# Side-chain requirements of a minibinder against a barstar domain protein

The target surface covered by the binder consisted largely of loops, bordered by helices and part of a strand, and mixed aromatic and aliphatic side chains with aspartates. It belonged to a barstar (barnase inhibitor) domain-containing protein from Pseudomonadota, of which the sequence used may represent a single domain.

Target sequence: MTIAHYENLFADASRAGVHHLPHGPIDDLLAGAGAAGCLVLRVDLAAARNKDEMLAALGHALRFPEWFGQNWDALTDCLLDMGWLPATGYVVILDHCDGIHGRAEADFVTLMQIFQDAAATWREDNIPFWCLVDMQADGIAWLPTVPQPG

Starting minibinder, 94 residues: RFRLSPRQRRFVREFARRYAGGRIDPGRLFLKIEYHINASGFDPSLSPEEAAERFLRTRAGRAFAKFFLRKSEGRLDEEEVLEFLRELFRLYRQ

None of the binders was made or assayed, so all structures and outcomes were computed rather than measured. Each variant was built from, and compared with, the best design available at the time, termed the reference. Mutations always refer to the binder. The first reference was the starting design, which could not be placed reliably on the target.

## 1. p.Lys32Arg

According to the prediction, the p.Lys32Arg variant bound about as well as the reference. In helix 2, the new arginine lay against target Trp67 and formed a salt bridge with target Asp77, whereas the lysine had no assignable partners. These contacts brought no clear advantage, and the reference was kept.

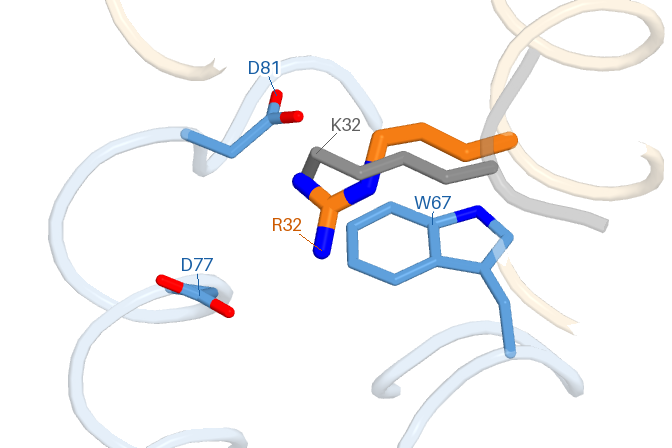
The p.Lys32Arg mutation, with the old side chain in gray, the new one in orange, and target Trp67, Asp77 and Asp81 in blue. These views use one predicted model apiece and draw its polar contacts as dashes; some don't hold up in repeat predictions, and the text doesn't count them.

## 2. p.Arg28Met/p.Lys32Met/p.Lys71Tyr

For p.Arg28Met/p.Lys32Met/p.Lys71Tyr, the computed verdict was destabilized binding. Three positive charges were removed, two from helix 2 and one from helix 4. Attraction to the target's acidic residues may have suffered, but neither design adopted a dependable pose, and no single mutation could be blamed.

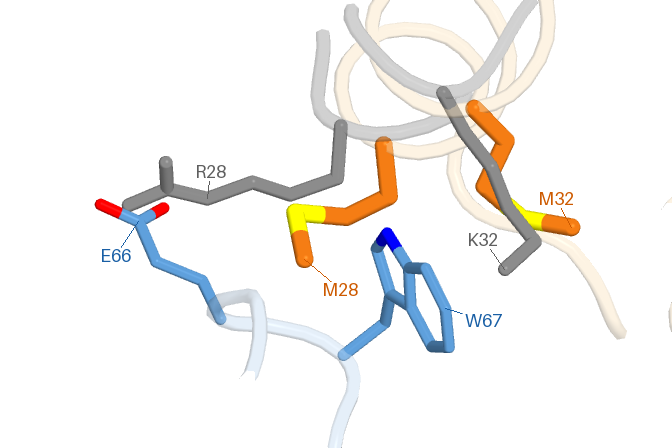
The p.Arg28Met/p.Lys32Met mutations with target Glu66 and Trp67, the old binder superimposed on the new pose.

## 3. p.His36Phe/p.Phe67Ser

For binding to the target, p.His36Phe/p.Phe67Ser was predicted to be harmful. Helix 2 exchanged a ring capable of hydrogen bonding for a nonpolar one, while helix 4 lost an aromatic side chain to a small polar one. The binder's placement remained uncertain, so contacts could not explain the result.

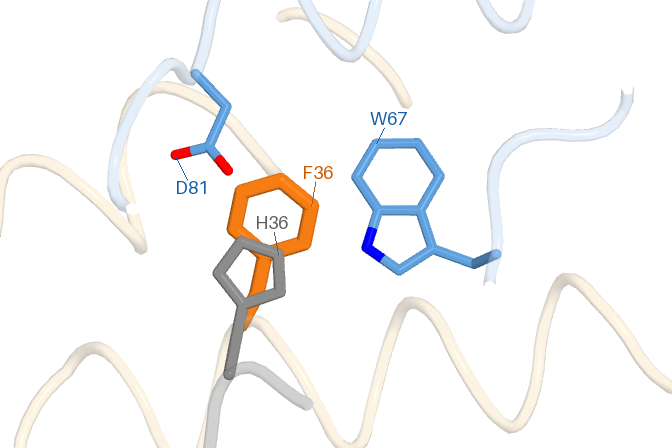
The p.His36Phe mutation with target Trp67 and Asp81.

## 4. p.His36Lys/p.Lys66Ser

With p.His36Lys/p.Lys66Ser, the binder was expected to rank below the reference. A positive charge was in effect moved from helix 4 to helix 2, and no trustworthy binding mode emerged. Since net charge hardly changed, the loss suggested that the identity or location of the side chains mattered.

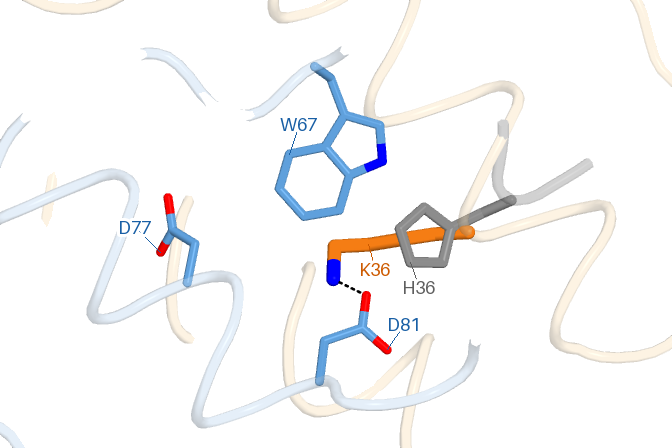
The p.His36Lys mutation with target Trp67, Asp77 and Asp81.

## 5. p.Arg28His

The p.Arg28His variant was predicted to bind less well than the reference. This isolated change in helix 2 replaced a long cationic side chain with a shorter, mostly neutral ring. Lost reach or charge was a plausible cause, consistent with variant 2, although no reliable contacts were available to confirm it.

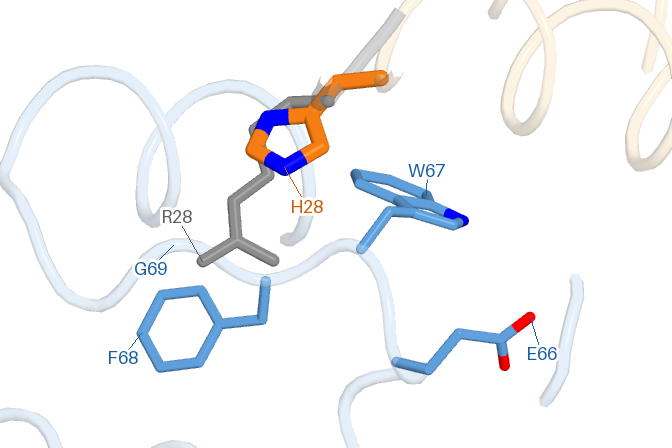
The p.Arg28His mutation with target Glu66, Trp67, Phe68 and Gly69.

## 6. p.Gly22Asp

The p.Gly22Asp mutation was computed to be roughly neutral for binding. A binder loop apparently tolerated an acidic side chain in place of flexible glycine, but the complex was as poorly defined as before. The mutation was not carried forward.

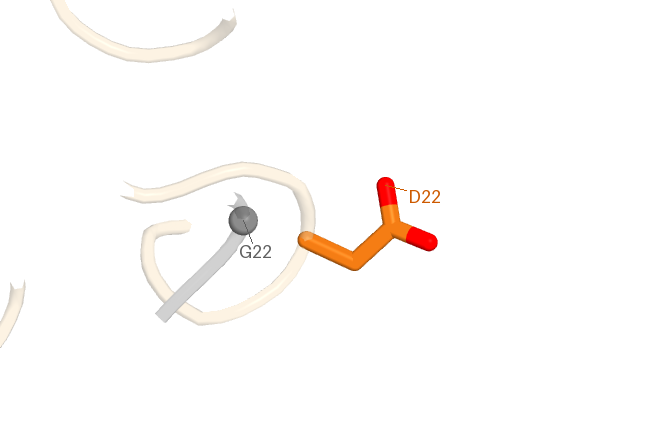
The p.Gly22Asp mutation, with no target residue close enough to be drawn.

## 7. p.Phe67Arg

The p.Phe67Arg mutation was detrimental to predicted binding. It put a flexible, charged side chain in place of a hydrophobic ring in helix 4, without settling the binder's orientation. Together with variant 3, it suggested that this binder position preferred phenylalanine to polar residues, and that extra positive charge did not help everywhere.

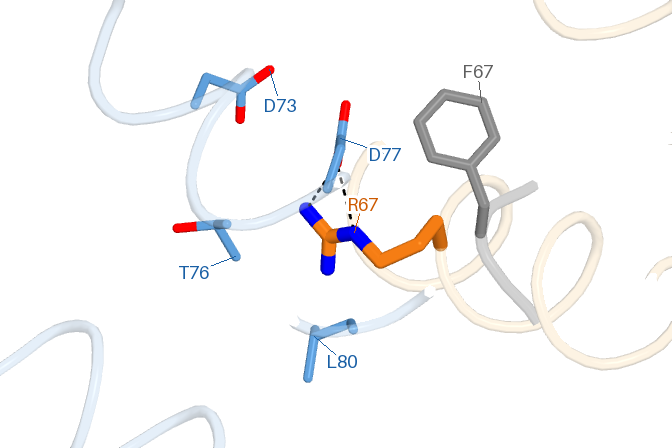
The p.Phe67Arg mutation with target Asp73, Thr76, Asp77 and Leu80.

## 8. p.Arg59Val

With p.Arg59Val, the binder fell below the reference in predicted binding. Neither residue at this helix 4 position could be assigned contacts. Valine is short, branched at the β-carbon and a poor helix former, so reduced reach or a less stable helix might have contributed.

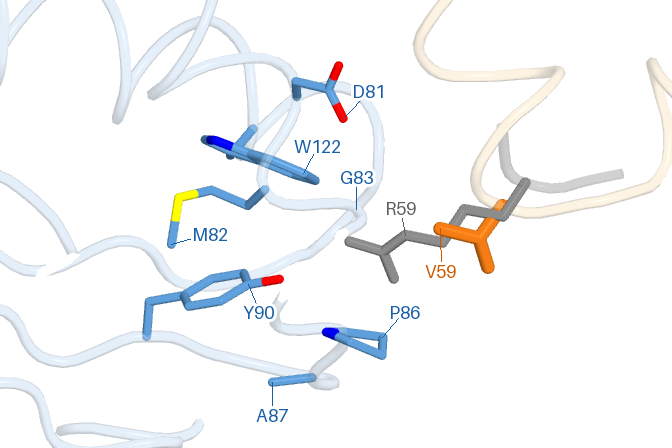
The p.Arg59Val mutation with target residues including Gly83, Pro86 and Trp122.

## 9. p.Tyr35Ile/p.His36Trp/p.Arg59Asn

According to the prediction, p.Tyr35Ile/p.His36Trp/p.Arg59Asn bound more weakly than the reference. Helix 2 lost one aromatic ring and had its neighbour enlarged, while helix 4 received a short amide in place of arginine. The pose was unresolved, and the three effects could not be separated.

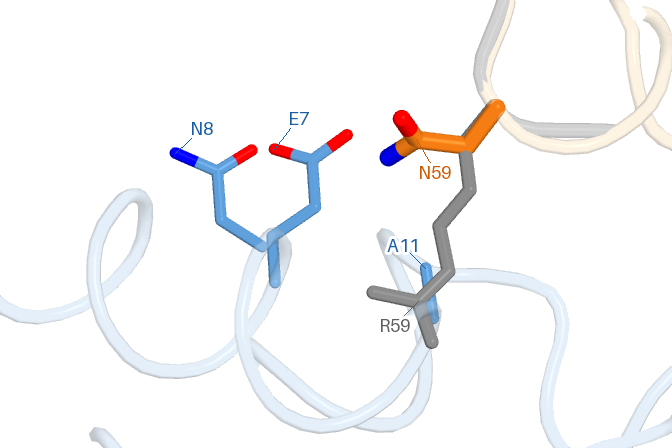
The p.Arg59Asn mutation with target Glu7, Asn8 and Ala11, the old binder superimposed on the new pose.

## 10. p.Arg59Ile

For p.Arg59Ile, the modelled effect on binding was destabilizing. There were again no dependable contacts to interpret. Isoleucine shares the β-branching of valine, and their similar outcomes implied that hydrophobicity alone was insufficient at this position in helix 4.

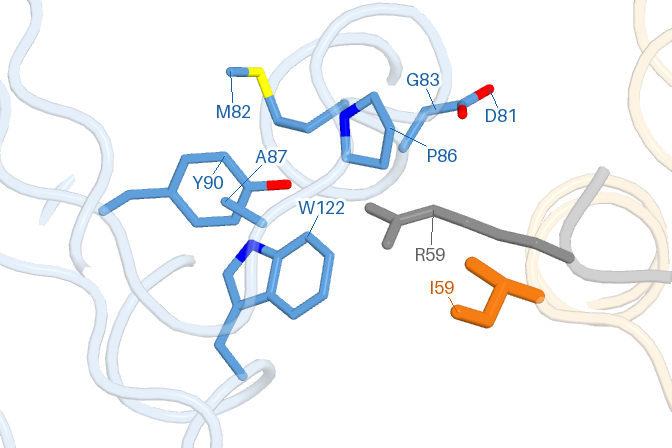
The p.Arg59Ile mutation with target residues including Gly83, Pro86 and Trp122.

## 11. p.Arg70Val

For binding to the target, p.Arg70Val was computed to be unfavorable. Helix 4 lost a long, basic side chain, and possibly some attraction to the target's carboxylates, although the uncertain geometry left this unconfirmed. The starting design remained the reference.

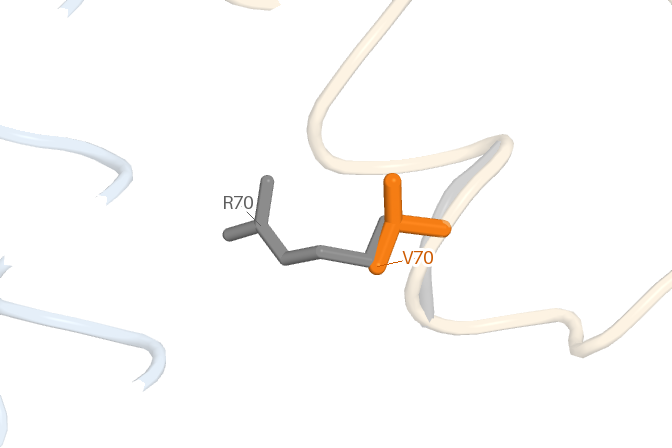
The p.Arg70Val mutation, with the old binder superimposed on the new pose and no target residue near enough to be drawn.

## 12. p.Lys32Arg/p.Arg59Phe

With p.Lys32Arg/p.Arg59Phe, the binder was expected to rank above the reference. Unlike the starting design, it had a defined interface. Arg32 in helix 2 rested on target Trp67 and formed a salt bridge with target Asp81, while Phe59 in helix 4 lay against target Gly83, Pro86 and Trp122.

Because p.Lys32Arg alone had been about neutral, the gain pointed to the phenylalanine, either by itself or in cooperation with the arginine. Its flat ring probably covered the glycine backbone and the proline and indole rings in a way that valine, isoleucine and asparagine could not. Both mutations were carried into the new reference.

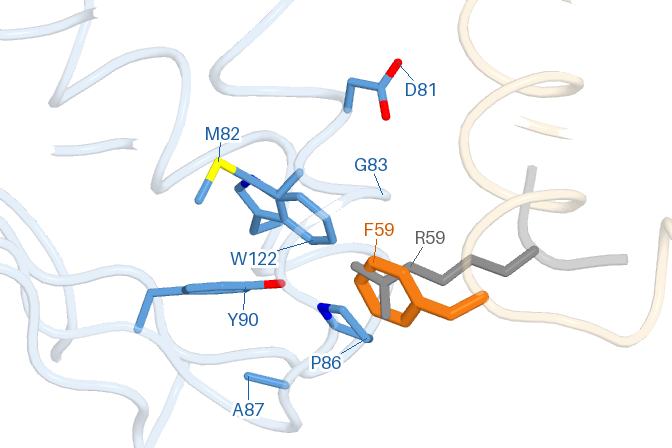
The p.Arg59Phe mutation with target residues including Gly83, Pro86 and Trp122.

## 13. p.Ala63Arg

The p.Ala63Arg variant was predicted to bind far better than the reference. The alanine in helix 4 had contacted only target Asp81. The arginine donated hydrogen bonds to the backbone of target Leu80 and Asp81, ran alongside target Asp81, Gly83 and Trp122, and formed a salt bridge with target Asp125.

The large gain from this single mutation probably reflected use of the whole side chain: an aliphatic stem for packing, and a guanidinium group able to engage backbone carbonyls and a carboxylate at once. This variant became the reference.

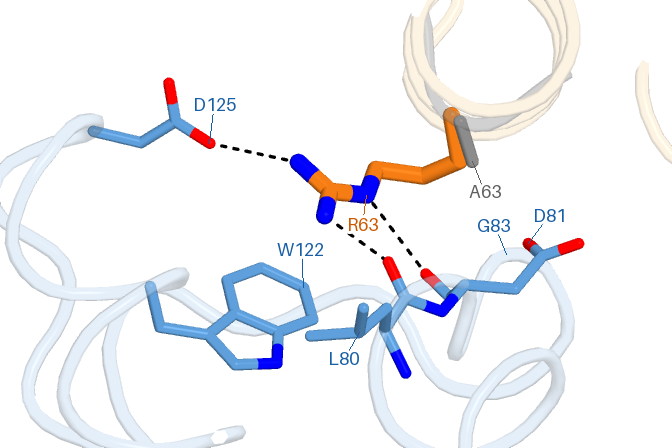
The p.Ala63Arg mutation with target Leu80, Asp81, Gly83, Trp122 and Asp125.

## 14. p.Arg32Met/p.Phe59Trp/p.Arg63Asn

For p.Arg32Met/p.Phe59Trp/p.Arg63Asn, the computed verdict was strongly destabilized binding. Binder Met32 kept the contact with target Trp67 but lost the salt bridge to Asp81. Binder Trp59 met target Met82 and Gly83, where phenylalanine had met Gly83 and Pro86. Binder Asn63 lay against target Asp81 and hydrogen-bonded to its backbone and side chain, but no longer reached Leu80, Gly83, Trp122 or Asp125.

New salt bridges from binder Arg28 to target Asp77 and from binder Lys71 to target Asp73 did not compensate. Variant 13 made the loss of Arg63 a likely contributor, although the three mutations were not separated. None was retained.

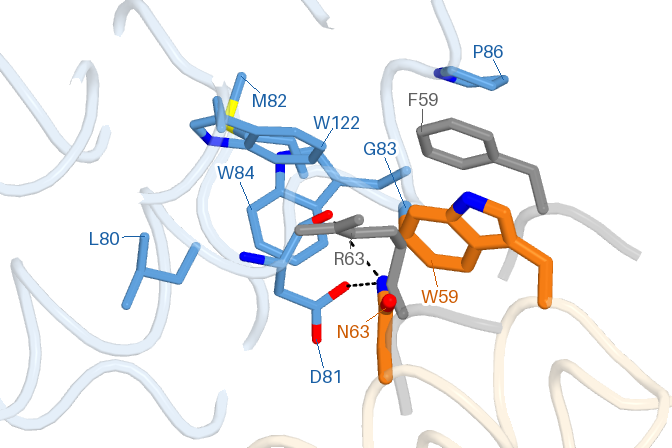
The p.Phe59Trp/p.Arg63Asn mutations with target residues including Asp81, Met82, Gly83, Pro86 and Trp122.

## 15. p.Arg7Glu/p.Ala39Leu/p.Ala60Pro

For binding to the target, p.Arg7Glu/p.Ala39Leu/p.Ala60Pro was predicted to be beneficial. Leu39 in helix 2 reached target Trp84, whereas alanine had made no persistent contact. Position 7 in helix 1 lacked a stable target partner before and after its charge reversal, and Pro60 in helix 4 only grazed target Gly83, as alanine had. The added hydrophobic contact was the most evident explanation, but no variant isolated it. All three mutations were kept.

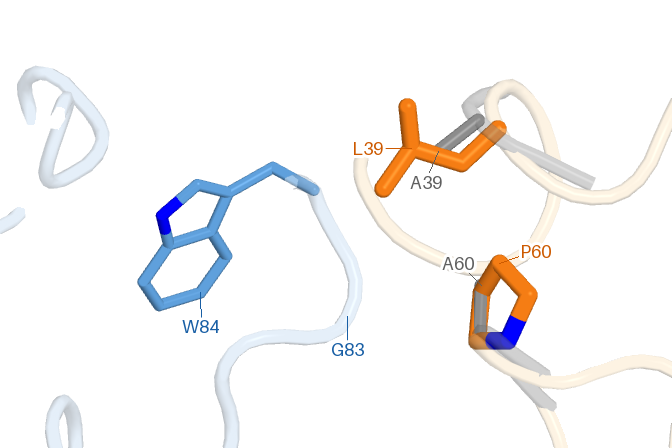
The p.Ala39Leu/p.Ala60Pro mutations with target Gly83 and Trp84.

## The final design and the preferences of the target

Variant 15 was the best design overall, carrying p.Arg7Glu/p.Lys32Arg/p.Ala39Leu/p.Arg59Phe/p.Ala60Pro/p.Ala63Arg. It was predicted to bind far better than the starting design, and its interface was modelled with confidence.

Final sequence: RFRLSPEQRRFVREFARRYAGGRIDPGRLFLRIEYHINLSGFDPSLSPEEAAERFLRTFPGRRFAKFFLRKSEGRLDEEEVLEFLRELFRLYRQ

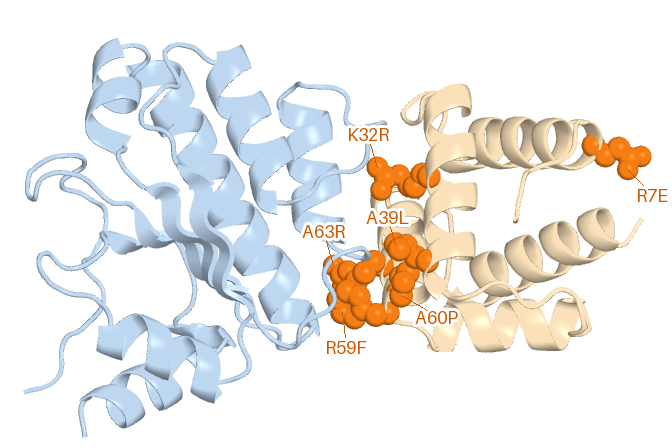
The whole final complex, with the target in pale blue, the binder in pale orange, and side chains that differ from the start as orange spheres.

The predictions favored two binder helices that combined nonpolar packing with well-placed positive charges. Helix 2 covered target Trp67 with Leu31, Arg32, Tyr35 and His36, while binder Arg28 hydrogen-bonded to the backbone of that tryptophan. Binder Arg32 and His36 also made polar contacts with target Asp81. Binder Tyr35 extended to target Pro65 and shared target Trp84 with binder Leu39.

On helix 4, the clearest preference was for arginine at position 63, joining the target backbone to target Asp125. Phenylalanine at position 59, facing target Gly83, Pro86 and Trp122, was favored in the presence of Arg32. Binder Lys66 paired with target Asp125, and binder Arg70 and Lys71 with target Asp77, which binder Phe67 also touched.

The predictions disfavored β-branched residues at position 59, histidine at 28, arginine at 67 and valine at 70, each examined only in the starting design. Replacements of His36 and the joint removal of Arg32 and Arg63 were also disfavored, though only alongside other mutations. Overall, predicted binding was best when long basic side chains faced the target's aspartates and aromatic or aliphatic ones covered its tryptophans and prolines.